# Interface chemistry of a nanobody designed against a 2OG-Fe(II) oxygenase

A site that mixes charged and nonpolar side chains across helices and loops poses a chemical trade-off: burying hydrocarbon is favorable, but stripping water from nearby charges is costly. Here that site belongs to a 2OG-Fe(II) oxygenase from Bacteroidota, possibly represented by one domain, and the binder is a 126-residue nanobody.

Target sequence: MTHLFEPLIDGILEKGYGVVDEFLTPDEVTYLRQRLHERHRAGEFREAGIGRAAEPNGQATVEKQIRGDEIVWLDLATATPEETAFLNRIQQFIDYLNQTCYLGLRDYELHYARYPVGTFYRRHLDRFRTDSKRRLSVITYLNDNWQPTDGGQLAVYVPQPGRGTADGTEQTVPIDPIGGRLVCFDSGLLEHEVLPATRDRLSITGWLRTA

Starting nanobody: QVQLVESGGGPVEAGGSLRLSCAASGRISDRYAFAWFRQAPGKEREFLSVLLWKSGYTSIADSVKGRFTMSRDPAKITVYLQMNGLKPEDTAVYYCAASPNIIFFPLRREDVYDDWGQGTQVTVSS

Backbone model:
């Protein structure tokens, strides 16, 4: 597993975000996508909230002009074997980050996310001023055969180093939501948005949290 | 605040090796990061490697991966840059830098480092 984790750490150290392909094997993507669809057909998804209401135990305050995804929270106590394997891999990543980067991570919160065609999430930071526990944002994609023309990129806004004059310059980096890909970044530092797609956009999204 | 003193630079033939040392004095906490940069004449300072002090975890720039290795000696409070397979284009002043707090983003940028050594010259002849 460390061969997947080190490229993520190196990416954050170099660029402010880490990306690794095949964090999930094709078979794992297929199983988790099928599970996502089963829970959606069972009516378990709800429209996602913003701010404090986006937390697992919060009352949803939905602002579709800001975000349009539907979610269902993963819970280790009720997880299937495939979901448990994924959650355990995320826990291994937490342990590795604590050992190498001394982040003091305590736990995670993760949900399936479904963006219906044309929906989006406007530019934001994941860590809110009233909730400082979110340290690292983690997005793992479940889409099948994604093409660049489908849209749905995660647009990451990376500040560029100044050379003594301009500050506030930034680079916009589009990241395609390719199945099996994991993207991670500091929840309080890196602004990002989800661009609309011409097909449903599927992921497991969440946060590694401190005390 | 730490003081950093680089040593081990000098002339070397192409294909040769050098080991640079950076001795740190002052208080080093578990959250320190140390980095190597270099600057060739007329060029911007280039990141080479970073080491997270407590764990010894290192990250190496692609341009020198496979040739350069960063390490530490906790007893001597020293970090090293082992440079193998040196080329004339490696000719530069090499700098050690330290940051007192691991900001998990981005330790490859020079502006996150508070303390810098004076630099040591490496000259690679063909």
């Amino acid at each position: 597993m460390t061969h997947l984790f080190e490229p993520l750490i190196d990416g954050i150290l170099e660029k402010g975000y880490g990306v690794v392909d095949e964090f999930l094997t094709p078979d794992e993507v297929t199983y988790l996508r099928q599970r996502l669809h089963e829970r959606h057909r069972a009516g378990e998804f709800r429209e996602a909230g913003i701010g404090r209401a986006a937390e697992p135990n919060g009352q949803a305050t939905v602002e579709k002009q800001i975000r349009g995804d539907e979610i269902v929270w993963l819970d280790l106590a009720t997880a299937t074997p495939e979901e448990t394997a994924f959650l355990n891999r995320i826990q291994q990543f937490i342990d590795y980050l604590n050992q190498t980067c001394y982040l003091g991570l305590r736990d995670y919160e993760l949900h399936y996310a479904r963006y219906p065609v044309g929906t989006f999430y406007r530019r934001h930071l994941d860590r809110f001023r009233t909730d400082s526990k979110r340290r690292l944002s983690v997005i793992t994609y479940l889409n099948d055969n994604w093409q660049p023309t489908d849209g749905g990129q995660l647009a990451v806004y990376v500040p560029q180093p100044g050379r003594g004059t301009a500050d506030g310059t930034e680079q916009t980096v589009p990241i395609d939501p390719i199945g099996g890909r994991l993207v991670c970044f500091d929840s309080g530092l890196l602004e990002h948005e989800v661009l609309p797609a011409t097909r449903d956009r599927l992921s497991i999204t969440g946060w590694l949290r401190t005390a | 605040q730490v003081q950093l003193v680089e040593s081990g630079g000098g002339p070397v033939e192409a294909g040769g090796s050098l080991r640079l040392s950076c001795a740190a004095s002052g208080r080093i906490s578990d959250r320190y990061a140390f980095a190597w940069f270099r600057q060739a004449p007329g060029k911007e300072r280039e990141f080479l490697s970073v080491l997270l002090w407590k764990s010894g975890y290192t990250s190496i720039a692609d341009s020198v991966k496979g040739r350069f290795t960063m390490s530490r000696d906790p007893a001597k409070i020293t970090v090293y840059l082992q440079m193998n397979g040196l080329k004339p284009e490696d000719t530069a002043v090499y700098y050690c830098a330290a940051s007192p707090n691991i900001i998990f983003f981005p330790l490859r940028r020079e502006d996150v480092y508070d303390d810098w050594g004076q630099g040591t010259q490496v000259t690679v002849s063909s």

All structures and effects on binding are computational judgments of a modelled interface, not measurements. Each round mutates the best design so far, called the parent sequence. Numbering is sequential along each chain rather than by an antibody scheme, and mutated positions always belong to the binder.

## The CDR2 and CDR3 loops

Round 1 changes Y to L at position 57 in CDR2. The starting nanobody cannot be placed reliably on the target, so the tyrosine has no assignable partners. Carrying this mutation, the modelled complex appears less stable than that of the parent sequence. Placement remains uncertain, leaving no contacts to explain the loss.

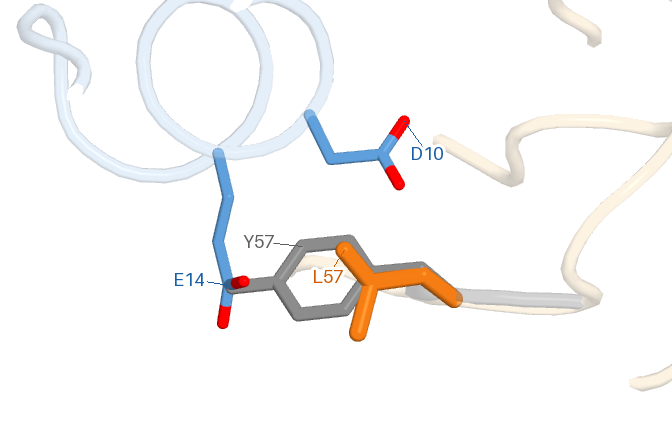
Y to L at position 57, with the old binder laid onto the new pose, shows the old side chain in gray, the new in orange and target D10 and E14 in blue. Dashes in these pictures mark polar contacts in a single prediction; the text goes by what most predictions agree on, which may be fewer bonds.

Round 2 changes S to L at position 55 and Y to W at position 57, neither with known contacts. If both are introduced, binding is predicted to weaken. The added hydrophobic bulk yields no defined binding mode, and the pair is dropped.

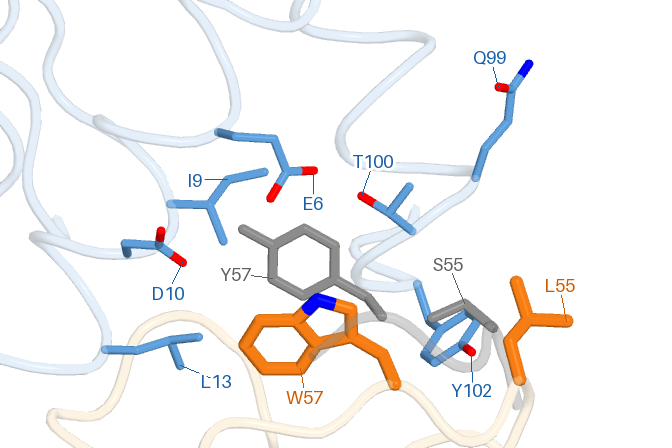
S to L at position 55 and Y to W at position 57 are shown with target residues including I9, D10, T100 and Y102.

Round 3 changes P to V at position 106 and L to F at position 107, CDR3 residues whose partners are also undefined. This form is expected to grip the target less tightly. Its orientation is unresolved too, and the starting sequence stays.

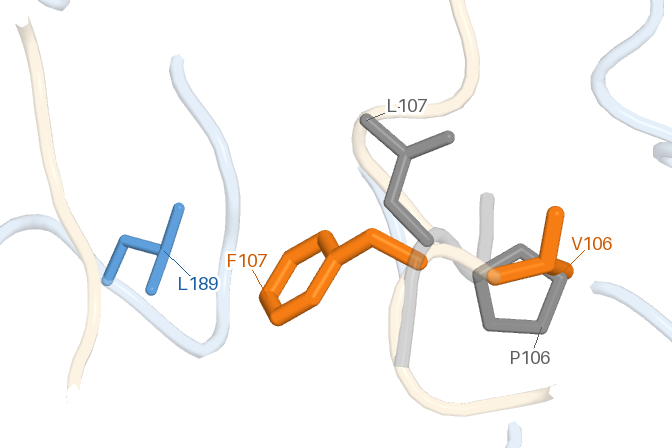
P to V at position 106 and L to F at position 107 appear near target L189, with the old binder laid onto the new pose.

Round 4 changes Y to R at position 57 and F to L at position 104, again without established contacts. The computed takeaway is that binding improves. A defined complex emerges, in which binder R57 forms salt bridges with target E6 and D10 and lies against I9 and L13. Binder L104 nestles among target I12, L13, C101 and L103. Pairing a cation with an acidic helix and a leucine with a nonpolar patch plausibly fixes the orientation, although the contributions cannot be separated. Both mutations are carried forward.

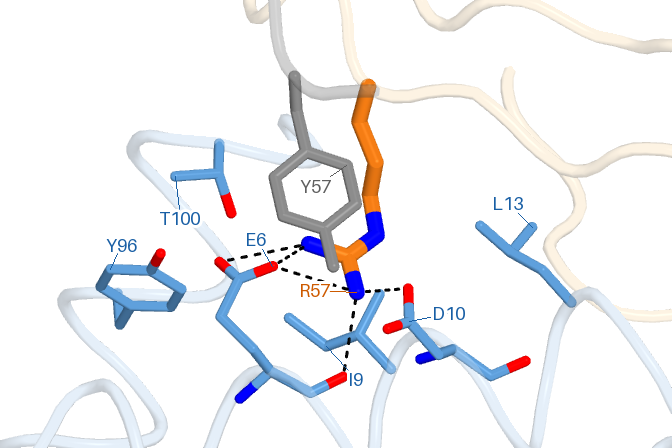
Y to R at position 57 is shown with target E6, I9, D10, L13, Y96 and T100.

## Around target L189 and the acidic helix

Round 5 changes P to L at position 106, where proline rests on target L189. The mutant should, by prediction, bind more avidly than the parent sequence. Leucine keeps that partner, while target L13 gains contact with binder R108 and loses it with binder R57. A larger nonpolar side chain or a freer backbone may seat the loop better. The mutation is kept.

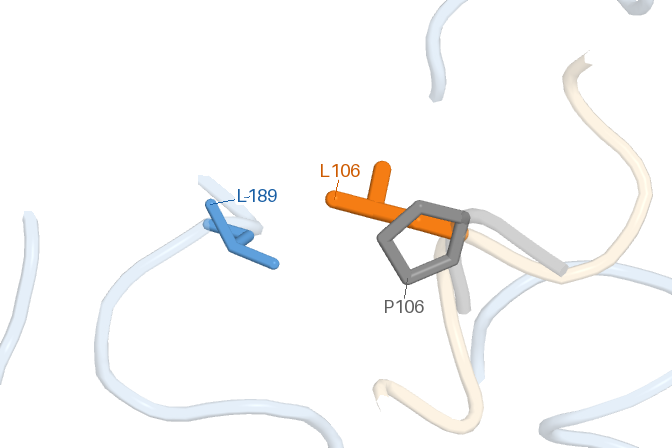
P to L at position 106 is shown beside target L189.

Round 6 changes I to P at position 103, which only grazes target R135 and L189. The predicted consequence is weakened binding. Proline grazes the same residues, but binder L104 and R108 both lose target L13. Proline may reshape the loop at a cost that outweighs the accompanying separation of binder D62 from like-charged target E14. The parent sequence stands.

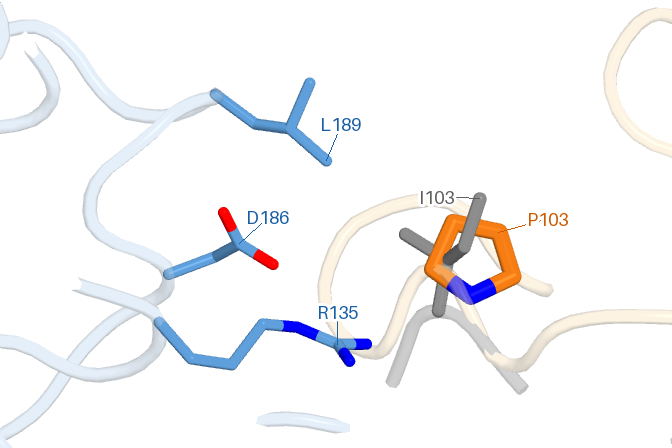
I to P at position 103 is shown with target R135, D186 and L189.

Round 7 changes R to E at position 57 and F to L at position 105. The arginine pairs with target E6 and D10 and touches I9; the phenylalanine covers target G16, P159, L189 and L190. With both mutations, the modelled complex appears far less stable, and they are discarded. No reliable placement survives. Repulsion between glutamate and the acidic helix is a likely contributor, though its effect is not isolated.

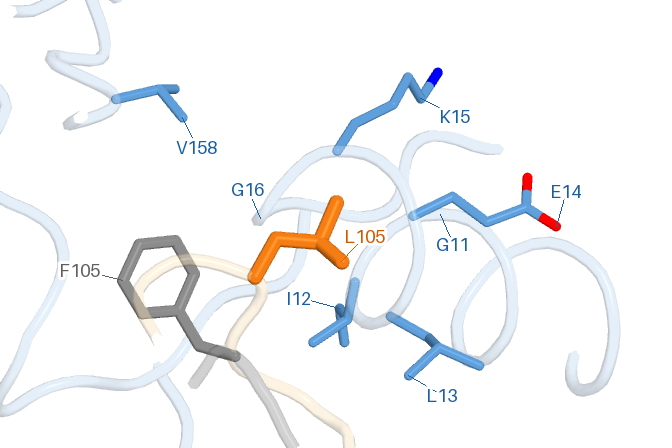
F to L at position 105 is shown with target G11 through G16 and V158.

Round 8 changes R to Y at position 57, replacing the same salt-bridging arginine, and D to Y at position 111, which has no consistent partner. If these enter the binder, binding is expected to weaken. Binder Y57 touches target I9 and T100, binder Y57 and S59 hydrogen-bond to target D10, and binder Y111 reaches target P161. These neutral contacts seemingly fail to repay the lost salt bridges, and neither mutation is kept.

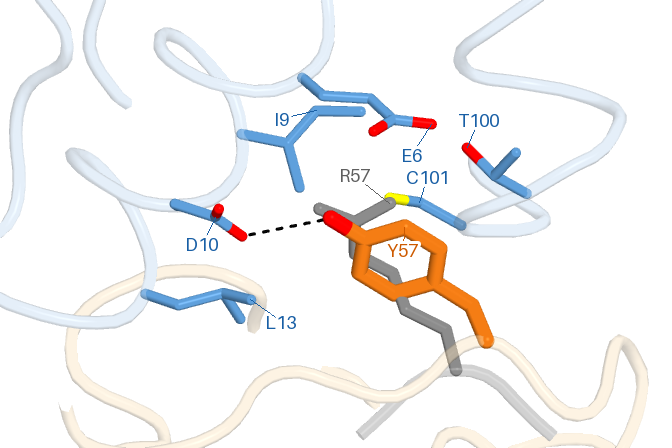
R to Y at position 57 is shown with target E6, I9, D10, L13, T100 and C101.

## CDR1, CDR3 and the target loop bearing Y102

Round 9 changes R to D at position 31 in CDR1 and F to A at position 105. The arginine lies near like-charged target R135, and the phenylalanine contacts target G16, P159, L189 and L190. This form is predicted to grip more tightly. Binder D31 meets target Y102, while binder A105 merely brushes target I12, G16 and L189. Binder D62 also parts from target E14, and binder R108 from target L13. Reduced charge repulsion may explain the gain, but removing the ring could also help. Both mutations join the parent sequence.

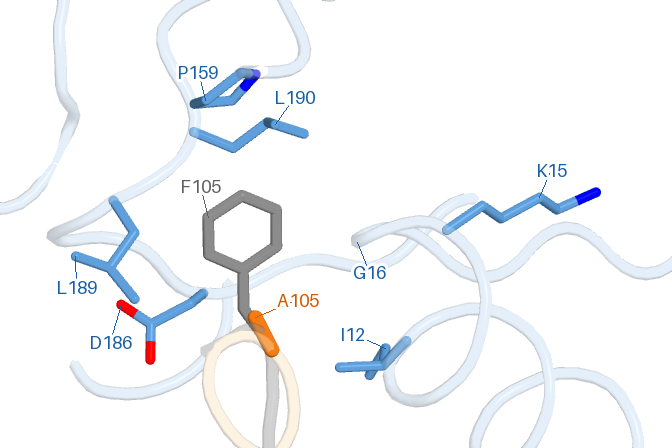
F to A at position 105 is shown with target residues including I12, G16, P159, L189 and L190.

Round 10 changes D to E at position 30 and D to K at position 31, both adjoining target Y102. In short, predicted binding deteriorates sharply, and the pair is rejected. The binding mode becomes uncertain. Restoring positive charge near target R135 may be unfavorable, although the longer glutamate could share responsibility.

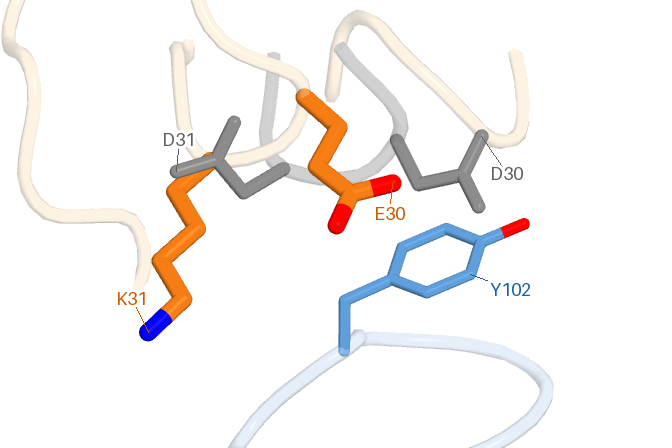
D to E at position 30 and D to K at position 31 are shown beside target Y102.

Round 11 changes N to D at position 101, a CDR3 residue without persistent target contact. The mutant is expected to bind far less avidly than the parent sequence, which is retained. It no longer docks reliably. Direct contacts offer no explanation, so an effect on loop shape is possible.

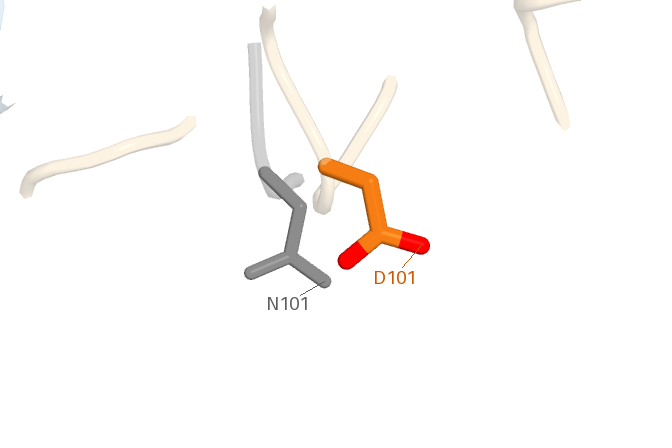
N to D at position 101 is shown with the variant laid onto the earlier pose and no target residue near enough to draw.

Round 12 changes D to R at position 31, beside target Y102, and L to F at position 104, among target I12, L13, C101 and L103. The computed consequence is greatly weakened binding. Both replacements keep those partners, and phenylalanine adds target I9, so more contact need not mean better fit. The ring may crowd the patch, or the positive charge may be unwelcome. Neither is adopted.

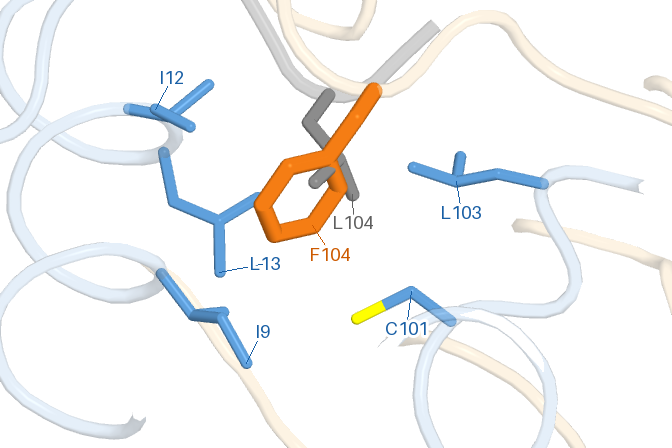
L to F at position 104 is shown with target I9, I12, L13, C101 and L103.

Round 13 changes D to V at position 31 and R to K at position 108. The aspartate touches target Y102; the arginine hydrogen-bonds to the backbone of target L13 and leans on E14. Carrying both, the modelled complex appears less stable. Valine still meets target Y102, while lysine stays against target E14 and shifts its hydrogen bond to that residue's backbone. Either the lost negative charge or the shifted bond could be responsible. The parent sequence is unchanged.

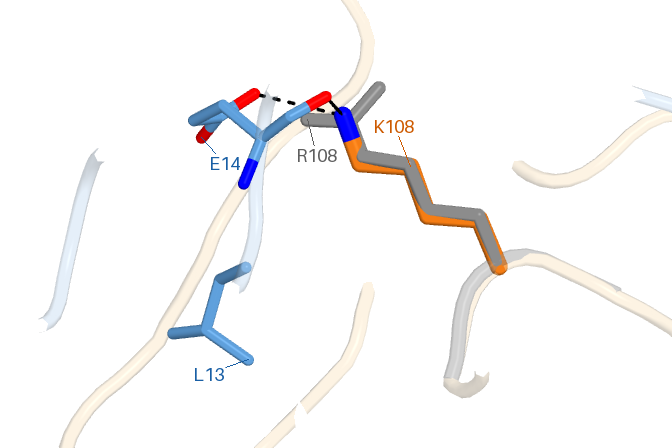
R to K at position 108 is shown with target L13 and E14.

## CDR3 and its CDR2 neighbors

Round 14 changes N to D at position 101, which lacks a steady partner, and I to P at position 103, which skims target D186 and L189. If the two are introduced together, binding is predicted to improve, and both are kept. Binder P103 now rests against target L189, while binder D101 still makes no lasting contact. Each mutation was unfavorable alone, although proline was tested in an earlier parent sequence. Together they may favor a loop shape that neither supports separately.

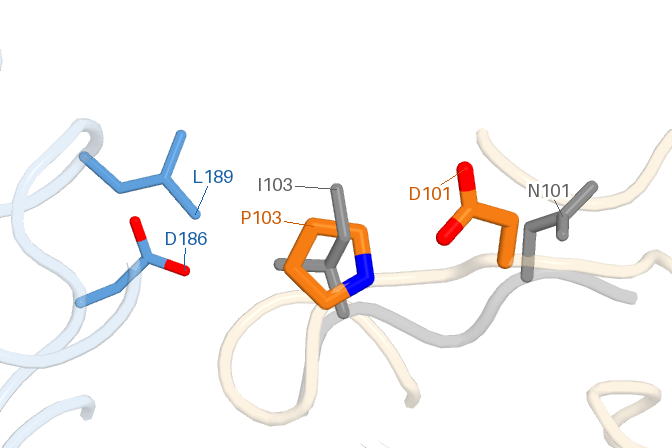
N to D at position 101 and I to P at position 103 are shown with target D186 and L189.

Round 15 changes R to P at position 57 and L to I at position 104. The arginine bridges to target E6 and D10 and touches I9 and T100; the leucine meets target I12, C101 and L103. This form is computed to grip far less tightly and is set aside. Its placement is unresolved. Proline cannot form the salt bridges, and β-branched isoleucine may fit the patch poorly.

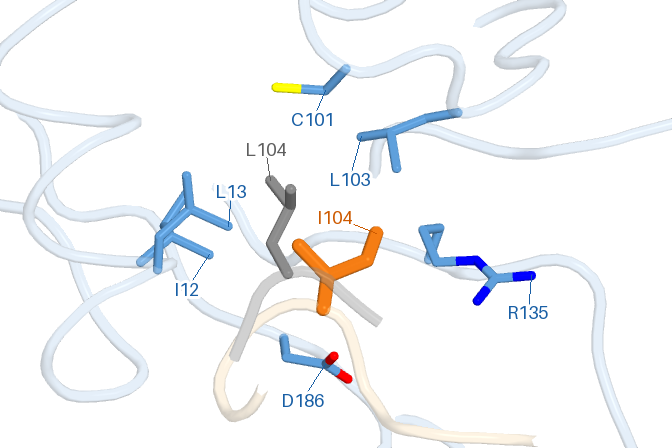
L to I at position 104 is shown with target residues including I12, L13, C101 and L103.

Round 16 changes L to W at position 52, against target C101, and L to E at position 107, against target L13. The predicted upshot is that binding deteriorates severely, and the pair is dropped. No dependable complex remains, perhaps because tryptophan is too bulky or because glutamate brings charge onto a nonpolar contact near target acids.

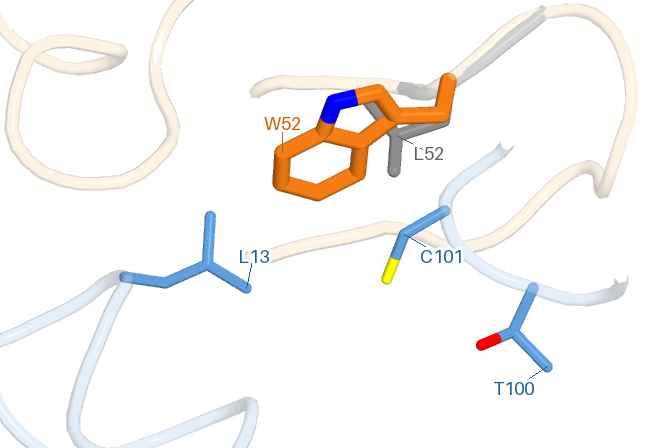
L to W at position 52 appears with target L13, T100 and C101, with the variant laid onto the earlier pose.

## The whole interface

The best design, from round 14, is: QVQLVESGGGPVEAGGSLRLSCAASGRISDDYAFAWFRQAPGKEREFLSVLLWKSGRTSIADSVKGRFTMSRDPAKITVYLQMNGLKPEDTAVYYCAASPDIPLALLRREDVYDDWGQGTQVTVSS

It carries D31, R57, D101, P103, L104, A105 and L106 as its mutations. Its interface is confidently modelled, and it is predicted to bind far better than the start.

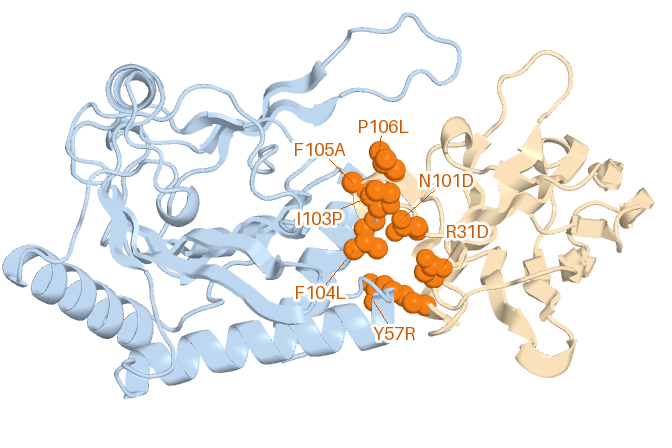
The final complex shows the target in pale blue, the binder in pale orange and side chains that differ from the start as orange spheres.

The predictions favor a binder that combines charge pairing with moderately sized nonpolar side chains. They favor arginine at position 57 opposite target E6 and D10, and leucine at 104 among target I12, C101 and L103. Binder P103 and L106 cover target L189, with P103 favored together with binder D101. Binder L52 and L107 supply aliphatic contacts to target C101 and L13, respectively.

Around this core, binder D30 and K54 meet target Y102, binder S55 hydrogen-bonds to the backbone of target T100, binder R108 touches target E14, and framework E44 and R45 engage target R163. Aspartate at 31 is favored in company with a small residue at 105.

The predictions disfavor losing the cation at 57, placing one at 31, using aromatic or β-branched residues at 104, and combining bulk at 52 with an acid at 107. These cautions come from paired mutations, so each individual preference remains an inference.